Side-chain swaps in a nanobody directed at a NifU N-terminal domain-containing protein

The target, a NIF system FeS cluster assembly NifU N-terminal domain-containing protein, or possibly one domain of it, has the sequence: MNDFAKLFEFEDLGQVLVMLDRGDDGPEVRLYFKPDGLGVCSVACSNFPGDEDEQWDHAEKGFATVDSQGVHSIVAKAMKVVPASLG

The starting binder is a nanobody of 121 residues: QVQLVESGGGLVQAGGSLRLSCAASGFSLSSFNVYWYRQAPGKEREWVAAIKSSDGSTRYADSVKGRFTISRDNAKNTVYLQMNSLKPEDTAVYYCNVRYKYGPSMTFSYWGQGTQVTVSA

The predicted pose of the binder on its target:
């Protein structure tokens, strides 16, 4: 296996660590980040279609192609949806 | 400020009871699935119990069924784990984990800091 983790840094979001891993519901690409006023949070992309081999193929391709723009979009959306909708 | 804080841990003799609390501040737990996990020294973190936000349904690991009860009090923004008939093998740090699905494949997750439970023989 090549890399299992990629680190991105943003002026507005700080550091975001992206990991390819096995989650409770199968293979996942998980993004860890720390919003202001909150401890470390994460968002998982999971529940890929197919059998286990196909699910790993999806997760590996997603991890391999993740870039700064996609990471920012995912984390920024999470920071808007979760805290604001709960407040 | 957003916080998730476990409490209620302590030292108890085998056969005793404890009630753990997972209290949220700065956000509402009512929209979150809430999970209890535990981790004993030298072991991997293991799932214990869950309560769903959608219908309030509960699930338990086989090792705790009949002894532990997870419940939710939305007025107090708190989830509880009632632990009865405690055994030394229940000794662990207990963690609260909240999860919110905000897309077809996207799940937000946040962990509390944990509370120590020690069950003496």
């Amino acid at each position: 296996m090549n890399d299992f983790a990629k680190l991105f840094e943003f002026e507005d979001l700080g550091q975001v660590l992206v990991m390819l891993d096995r989650g409770d519901d199968g293979p996942e690409v998980r993004l860890y980040f720390k919003p202001d006023g909150l401890g470390v949070c994460s968002v998982a992309c999971s529940n890929f279609p197919g059998d286990e081999d196909e699910q790993w193929d999806h997760a590996e391709k997603g991890f391999a192609t993740v870039d700064s723009q996609g990471v920012h979009s995912i984390v920024a959306k999470a920071m808007k949806v979760v805290p604001a909708s709960l407040g | 400020q957003v916080q998730l804080v476990e409490s209620g841990g302590g030292l108890v003799q085998a056969g005793g009871s404890l009630r753990l609390s997972c209290a949220a501040s700065g956000f509402s737990l009512s929209s979150f699935n809430v999970y209890w996990y535990r981790q004993a020294p030298g072991k991997e973190r293991e799932w214990v119990a869950a309560i769903k936000s959608s219908d309030g349904s509960t699930r338990y690991a086989d090792s705790v069924k009949g002894r532990f009860t997870i419940s939710r009090d939305n007025a107090k923004n708190t989830v509880y784990l009632q632990m009865n008939s405690l055994k030394p093998e229940d000794t662990a740090v207990y963690y609260c984990n909240v999860r919110y699905k905000y897309g077809p494949s996207m799940t937000f997750s946040y962990w509390g800091q944990g509370t120590q439970v020690t069950v003496s023989a």

Residues are numbered sequentially along each chain, without an antibody numbering scheme. All structures and outcomes here are computed, so calling a design better or worse reflects a prediction and no measurement.

The site centres on a target strand running from C41 to C45, with a helix and several loops nearby. The nanobody's CDR3 lies along this strand, its S105, T107 and S109 forming backbone hydrogen bonds with target S46, A44 and S42. Between them, binder M106 and F108 pack against largely nonpolar surface, flanked by Y100, Y102 and Y110. Binder R99 and framework Y37 both engage target D24. Each design is compared with the parent sequence, meaning the best one found up to that point.

The first design carries S109D, and computed binding goes down. In the parent sequence, binder S109 pairs with target S42 through the backbone, whereas the variant has no reliable pose. Aspartate has the same backbone groups as serine, so the original contact does not explain the decline.

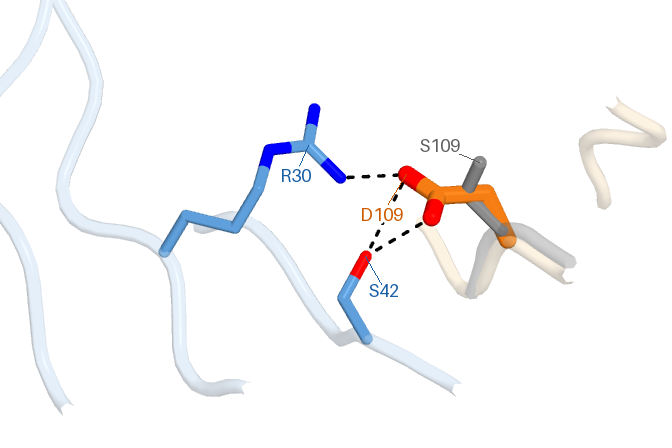
S109D beside target R30 and S42, with the old side chain in gray, the new one in orange and target residues in blue. The close-ups each come from a single predicted structure, whose polar contacts are dashed; the text counts only contacts that most of the models share.

With S105V/S109L, predicted affinity is lower. Both swaps replace small polar CDR3 residues along the paired strand with larger hydrophobic ones. Binder S105 bonds to target S46 through both backbone and side chain, and valine cannot supply the side-chain bond. The model cannot place this binder with confidence, and neither swap can be singled out.

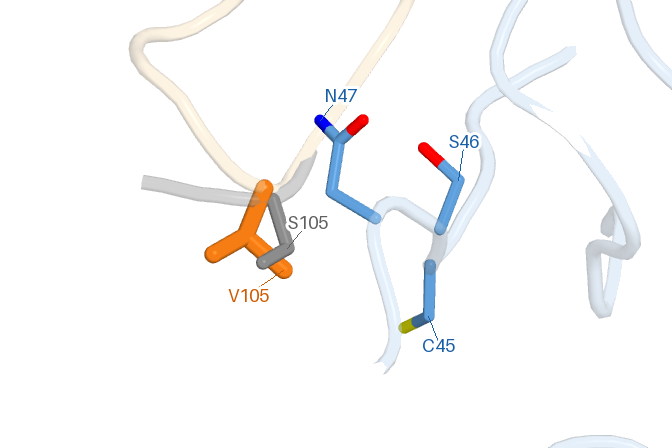
S105V with target C45, S46 and N47.

Y100R/Y110R is less likely to bind, by the model. Binder Y100 rests on target V81, while Y110 covers target L38 through C41 and hydrogen bonds to the backbone of G39. No dependable complex emerges with the arginines. Flexible, charged side chains are plausibly poor substitutes for rings on these nonpolar patches, although their separate effects are unknown.

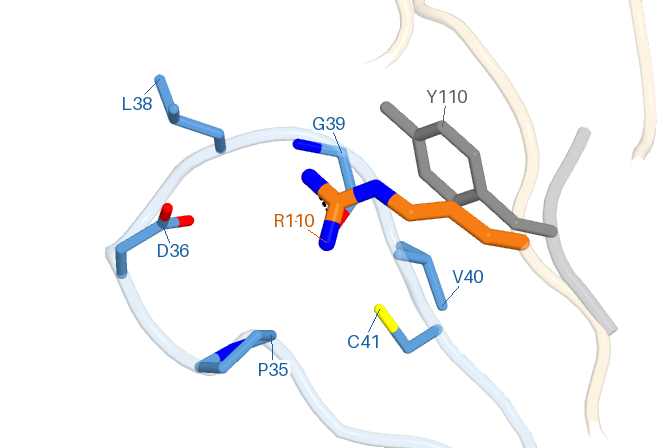
Y110R with target P35, D36 and L38 through C41.

Y102F/T107G lowers predicted affinity. Binder Y102 lies against target V43, K77, A78 and V81, and T107 pairs with target A44. Phenylalanine keeps the ring but drops the hydroxyl, while glycine removes a branched side chain that favors an extended strand. Lost polarity or a looser backbone might account for the uncertain pose that results.

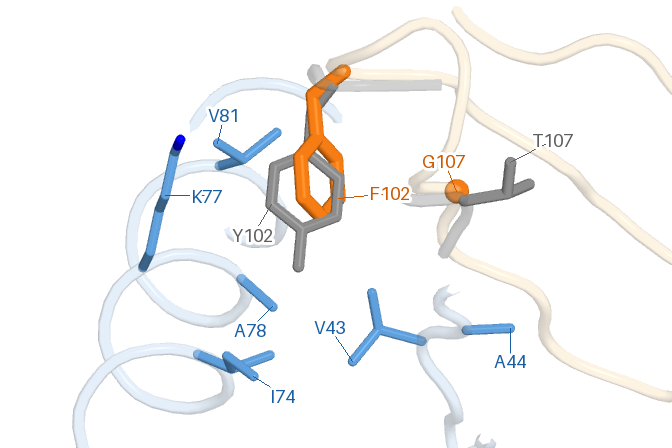
Y102F/T107G with target V43, A44, I74, K77, A78 and V81.

Computed binding also goes down for Y102V/Y110W. Valine puts a short hydrophobic group where binder Y102 reaches target K77 and its neighbors. Tryptophan enlarges the ring against target L38 through C41 and lacks the hydroxyl that bonds to G39. With no trustworthy pose to inspect, the cost cannot be divided between them.

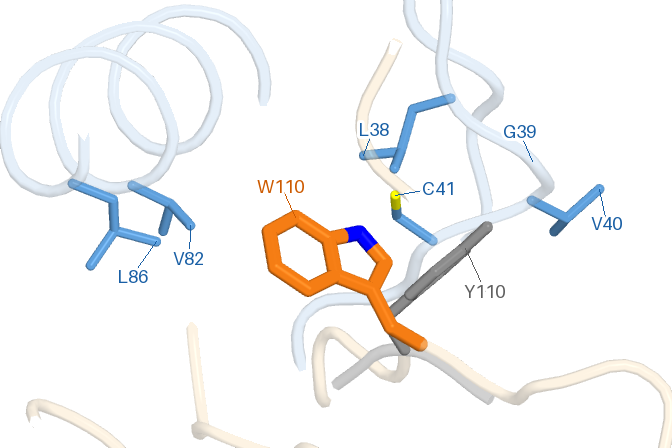
Y110W laid onto the parent's pose, with target L38 through C41, V82 and L86.

The design Y102E/Y110R has lower predicted affinity than the parent sequence. It replaces two packing tyrosines with charged residues, an acid near target K77 and a base over the uncharged stretch around target G39. The model settles on no clear arrangement, and this comparison alone cannot say whether one swap or both are responsible.

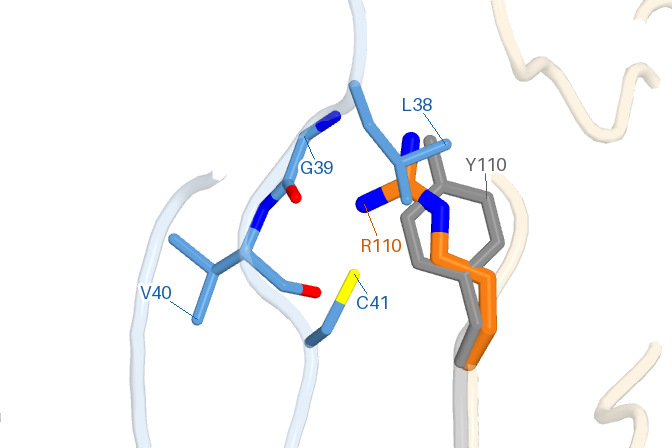
Y110R laid onto the parent's pose, with target L38, G39, V40 and C41.

R99Y makes the nanobody less likely to bind, by the model. Binder R99, in CDR3, forms a salt bridge with D24 on an acidic target loop, and the variant's placement is unresolved. Tyrosine is large and can hydrogen bond but has no positive charge, which suggests that this position benefits from a basic side chain.

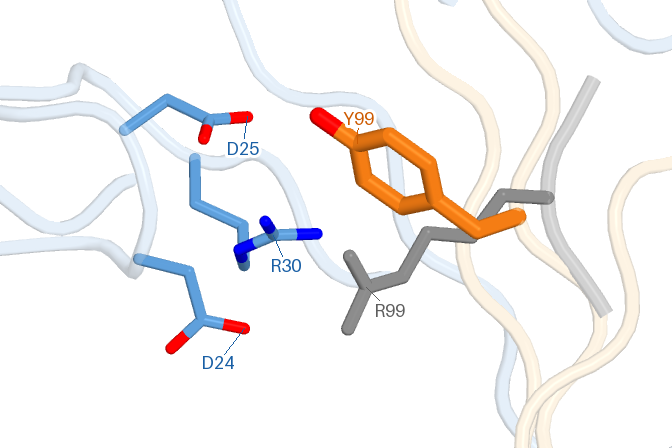
R99Y laid onto the parent's pose, with target D24, D25 and R30.

After F108I, computed binding goes down. Binder F108 packs against target F33, C41 and V82, and the isoleucine variant yields no convincing pose. Since both residues are hydrophobic, the likely difference is shape: a shorter, branched side chain may fail to cover the surface that a flat ring reaches.

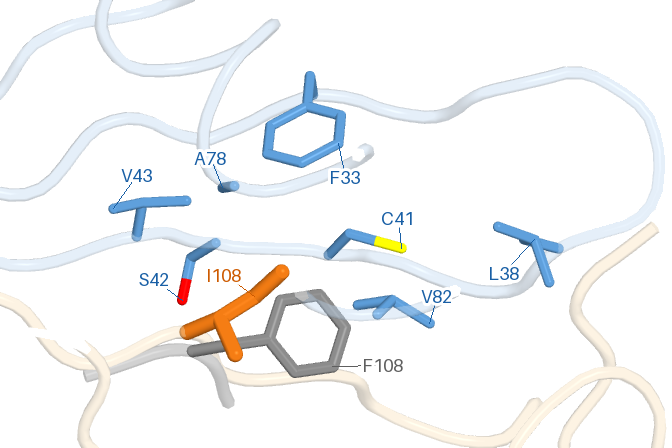
F108I with target F33, L38, C41, S42, V43, A78 and V82.

Predicted affinity is lower with F32Q/S105D. Binder F32, in CDR1, only grazes target V82, and glutamine makes that position polar. Aspartate adds a charge where binder S105 bonds to target S46. Either could disturb the edge of the interface, but the pose is too uncertain to show how.

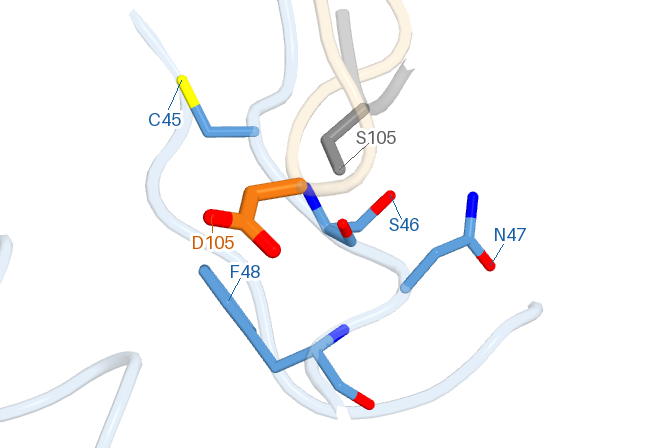
S105D laid onto the parent's pose, with target C45, S46, N47 and F48.

T107M/S109T is less likely to bind, by the model, and cannot be placed reliably. The original binder residues pair with target A44 and S42 through backbone atoms that methionine and threonine also possess. The swaps add bulk along the strand, but the known contacts offer no clear explanation.

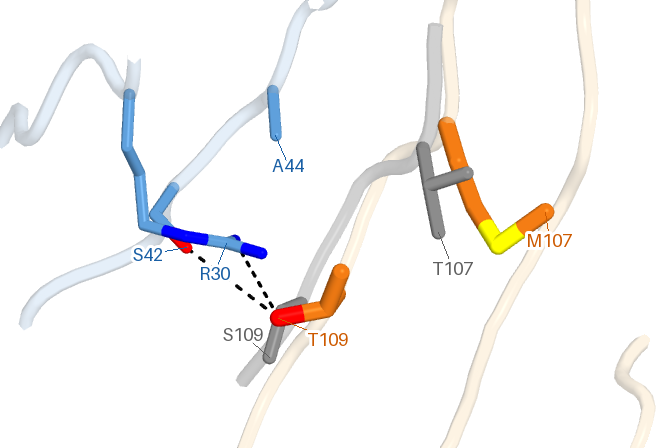
T107M/S109T with target R30, S42 and A44.

For F32I/Y110H, computed binding goes down. Isoleucine shrinks the CDR1 side chain that brushes target V82. Histidine keeps a ring at binder position 110, though a smaller, more polar one that may cover target L38 through C41 less well. The complex is poorly defined, so either swap could contribute.

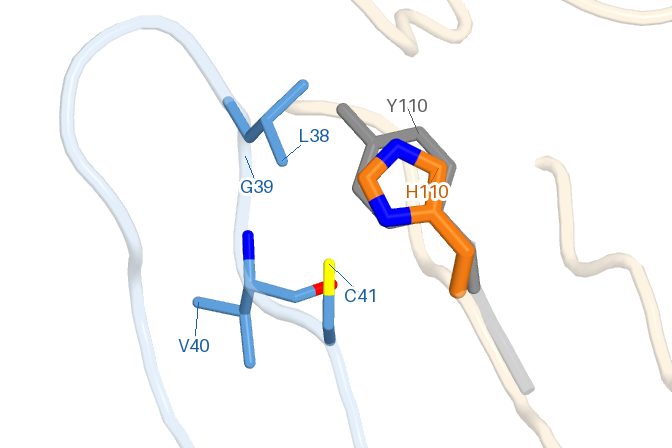
Y110H with target L38, G39, V40 and C41.

S28H/F108N gives lower predicted affinity and no well-defined pose. Binder S28, in CDR1, makes only glancing contact with target L86, whereas F108 sits on nonpolar target F33, C41 and V82. A small amide would suit that surface poorly, in keeping with the F108I result, though an effect of the histidine cannot be excluded.

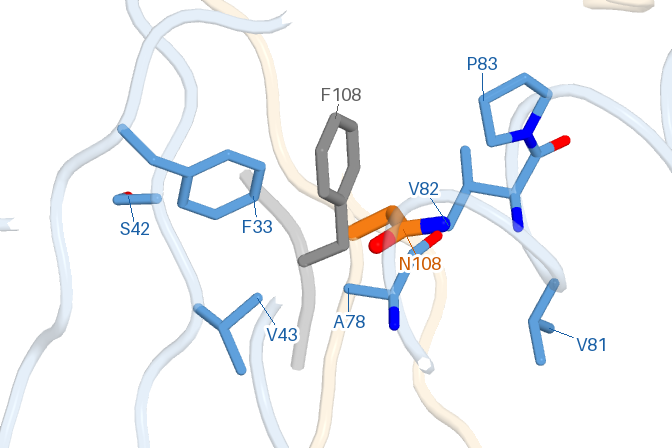
F108N laid onto the parent's pose, with target F33, S42, V43, A78 and V81 through P83.

With Y102E alone, computed binding goes up sharply. The tyrosine's packing against target V43, K77, A78 and V81 gives way to a salt bridge between glutamate and K77, so complementing this lysine appears more useful than covering it. The pose also shifts. Binder L4 now meets target L38, P104 hydrogen bonds through its backbone to target N47, and F108 reaches target A78. Binder Y37 and R99 lose their bonds to target D24, and S105 loses its side-chain bond to S46.

Because Y102E/Y110R differs from this design only at position 110, its poor result points to the arginine, which masks a favorable swap. The Y102E design becomes the parent sequence.

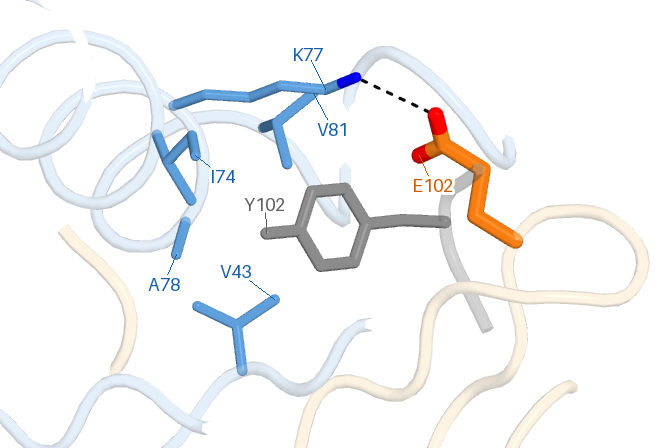
Y102E with target V43, I74, K77, A78 and V81.

Adding F32W/K52S makes predicted affinity higher. In the shifted pose, binder F32 has no lasting target contact, while the larger tryptophan packs on target V82. Position 52, in CDR2, makes no consistent contact as lysine or serine, and binder L4 loses its hold on target L38. The new packing is a plausible source of the gain, but an indirect effect of K52S remains possible. Both swaps are carried forward.

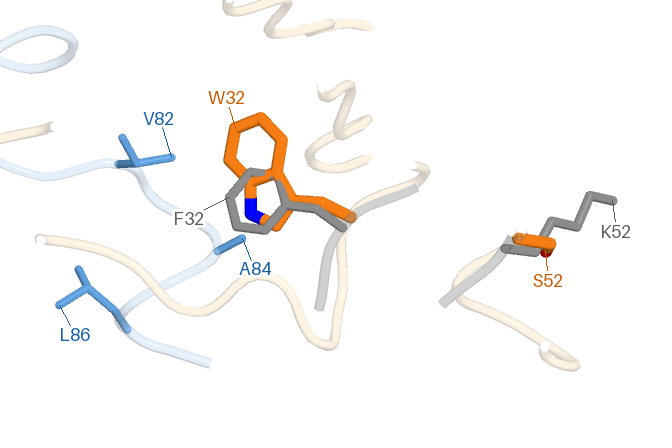
F32W/K52S with target V82, A84 and L86.

S28V/S105A leaves computed binding about the same. Binder position 28 stays peripheral, skimming target S85 as serine and P83 as valine. Alanine at 105 keeps the backbone bond to target S46, suggesting that the serine hydroxyl is dispensable in this pose. The parent sequence is unchanged.

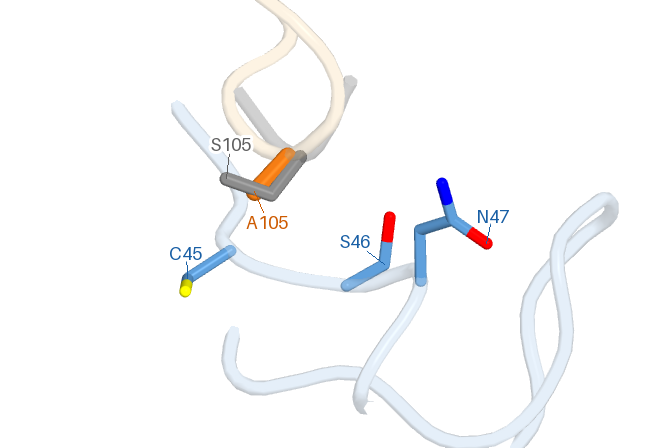
S105A with target C45, S46 and N47.

F108Y/S109D is more likely to bind, by the model. Tyrosine preserves the ring's packing on target V43 and A78, and aspartate preserves the backbone bond to target S42. The gains appear elsewhere, with binder L4 returning to target L38, Y100 packing on L86 and M106 on A44. These may reflect a better seating of the binder, for which neither swap can take sole credit. S109D was unfavorable alone in the starting sequence, so its effect may depend on the surrounding residues and pose. Both swaps join the parent sequence.

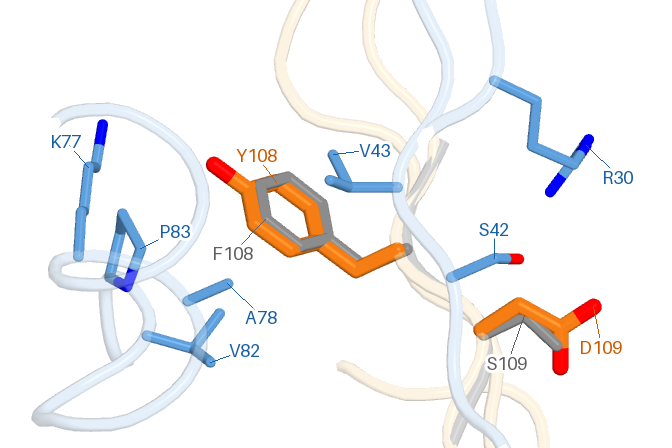
F108Y/S109D with target R30, S42, V43, K77, A78, V82 and P83.

Predicted affinity is essentially unchanged by P104S/D109S. The backbone bonds from binder 104 to target N47 and from binder 109 to target S42 both survive, consistent with main-chain contacts tolerating some side-chain variation. Framework V2 loses its packing and hydrogen bond with target M79, and L4 leaves target L38, at no evident net cost. The result suggests that aspartate at 109 is not essential, and the swaps are not kept.

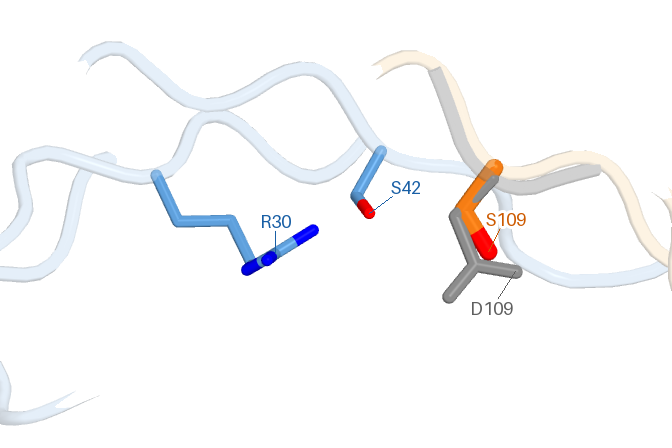
D109S with target R30 and S42.

R99A sends computed binding down steeply. In the parent sequence, binder R99 again forms its salt bridge with target D24, whereas alanine makes no stable contact. The pose shifts, breaking the bridge from binder E102 to target K77 and the packing of V2 on target M79 and Y100 on L86. Together with R99Y, this suggests that the arginine helps hold the whole interface in position. Its role may extend beyond the D24 bridge, since the Y102E design improved without that contact. The arginine stays.

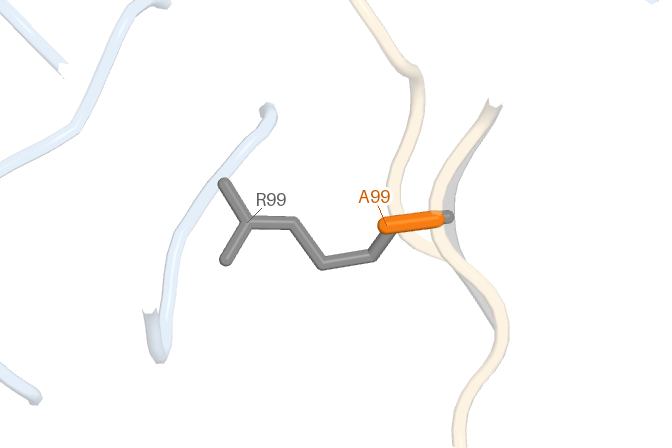
R99A with the parent binder laid onto the new pose, where no target residue is close enough to be drawn.

The best design overall is F32W/K52S/Y102E/F108Y/S109D, with a confidently modelled interface and far higher predicted affinity than the start. Its sequence is: QVQLVESGGGLVQAGGSLRLSCAASGFSLSSWNVYWYRQAPGKEREWVAAISSSDGSTRYADSVKGRFTISRDNAKNTVYLQMNSLKPEDTAVYYCNVRYKEGPSMTYDYWGQGTQVTVSA

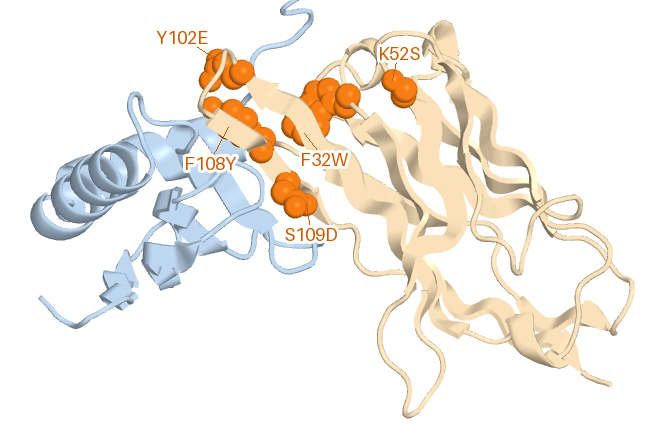
The final complex, with the target in pale blue, the binder in pale orange and side chains that differ from the start as orange spheres.

The predictions favor a binder whose CDR3 pairs with the target strand, using the backbone at positions 105, 107 and 109 to meet target S46, A44 and S42. Serine or alanine serves at 105, and serine or aspartate at 109, once the rest of the interface is established. Around this strand they favor complementary charges, above all glutamate at 102 for target K77 and arginine at 99 for target D24, with binder K101 also pairing with target D25.

The nonpolar surface is best served in these models by aromatic residues: tyrosine or phenylalanine at 108 on target V43 and A78, Y110 on target C41 and V82 with a hydrogen bond to the A78 backbone, Y100 on target L86, and probably tryptophan at 32 on target V82. Binder M106 adds packing along the strand, while framework V2 meets target M79, and L4, W111 and Q113 meet the target loop from G37 to G39. The predictions argue against removing the arginine at 99, replacing the ring at 108 with a smaller side chain, or putting arginine at 110.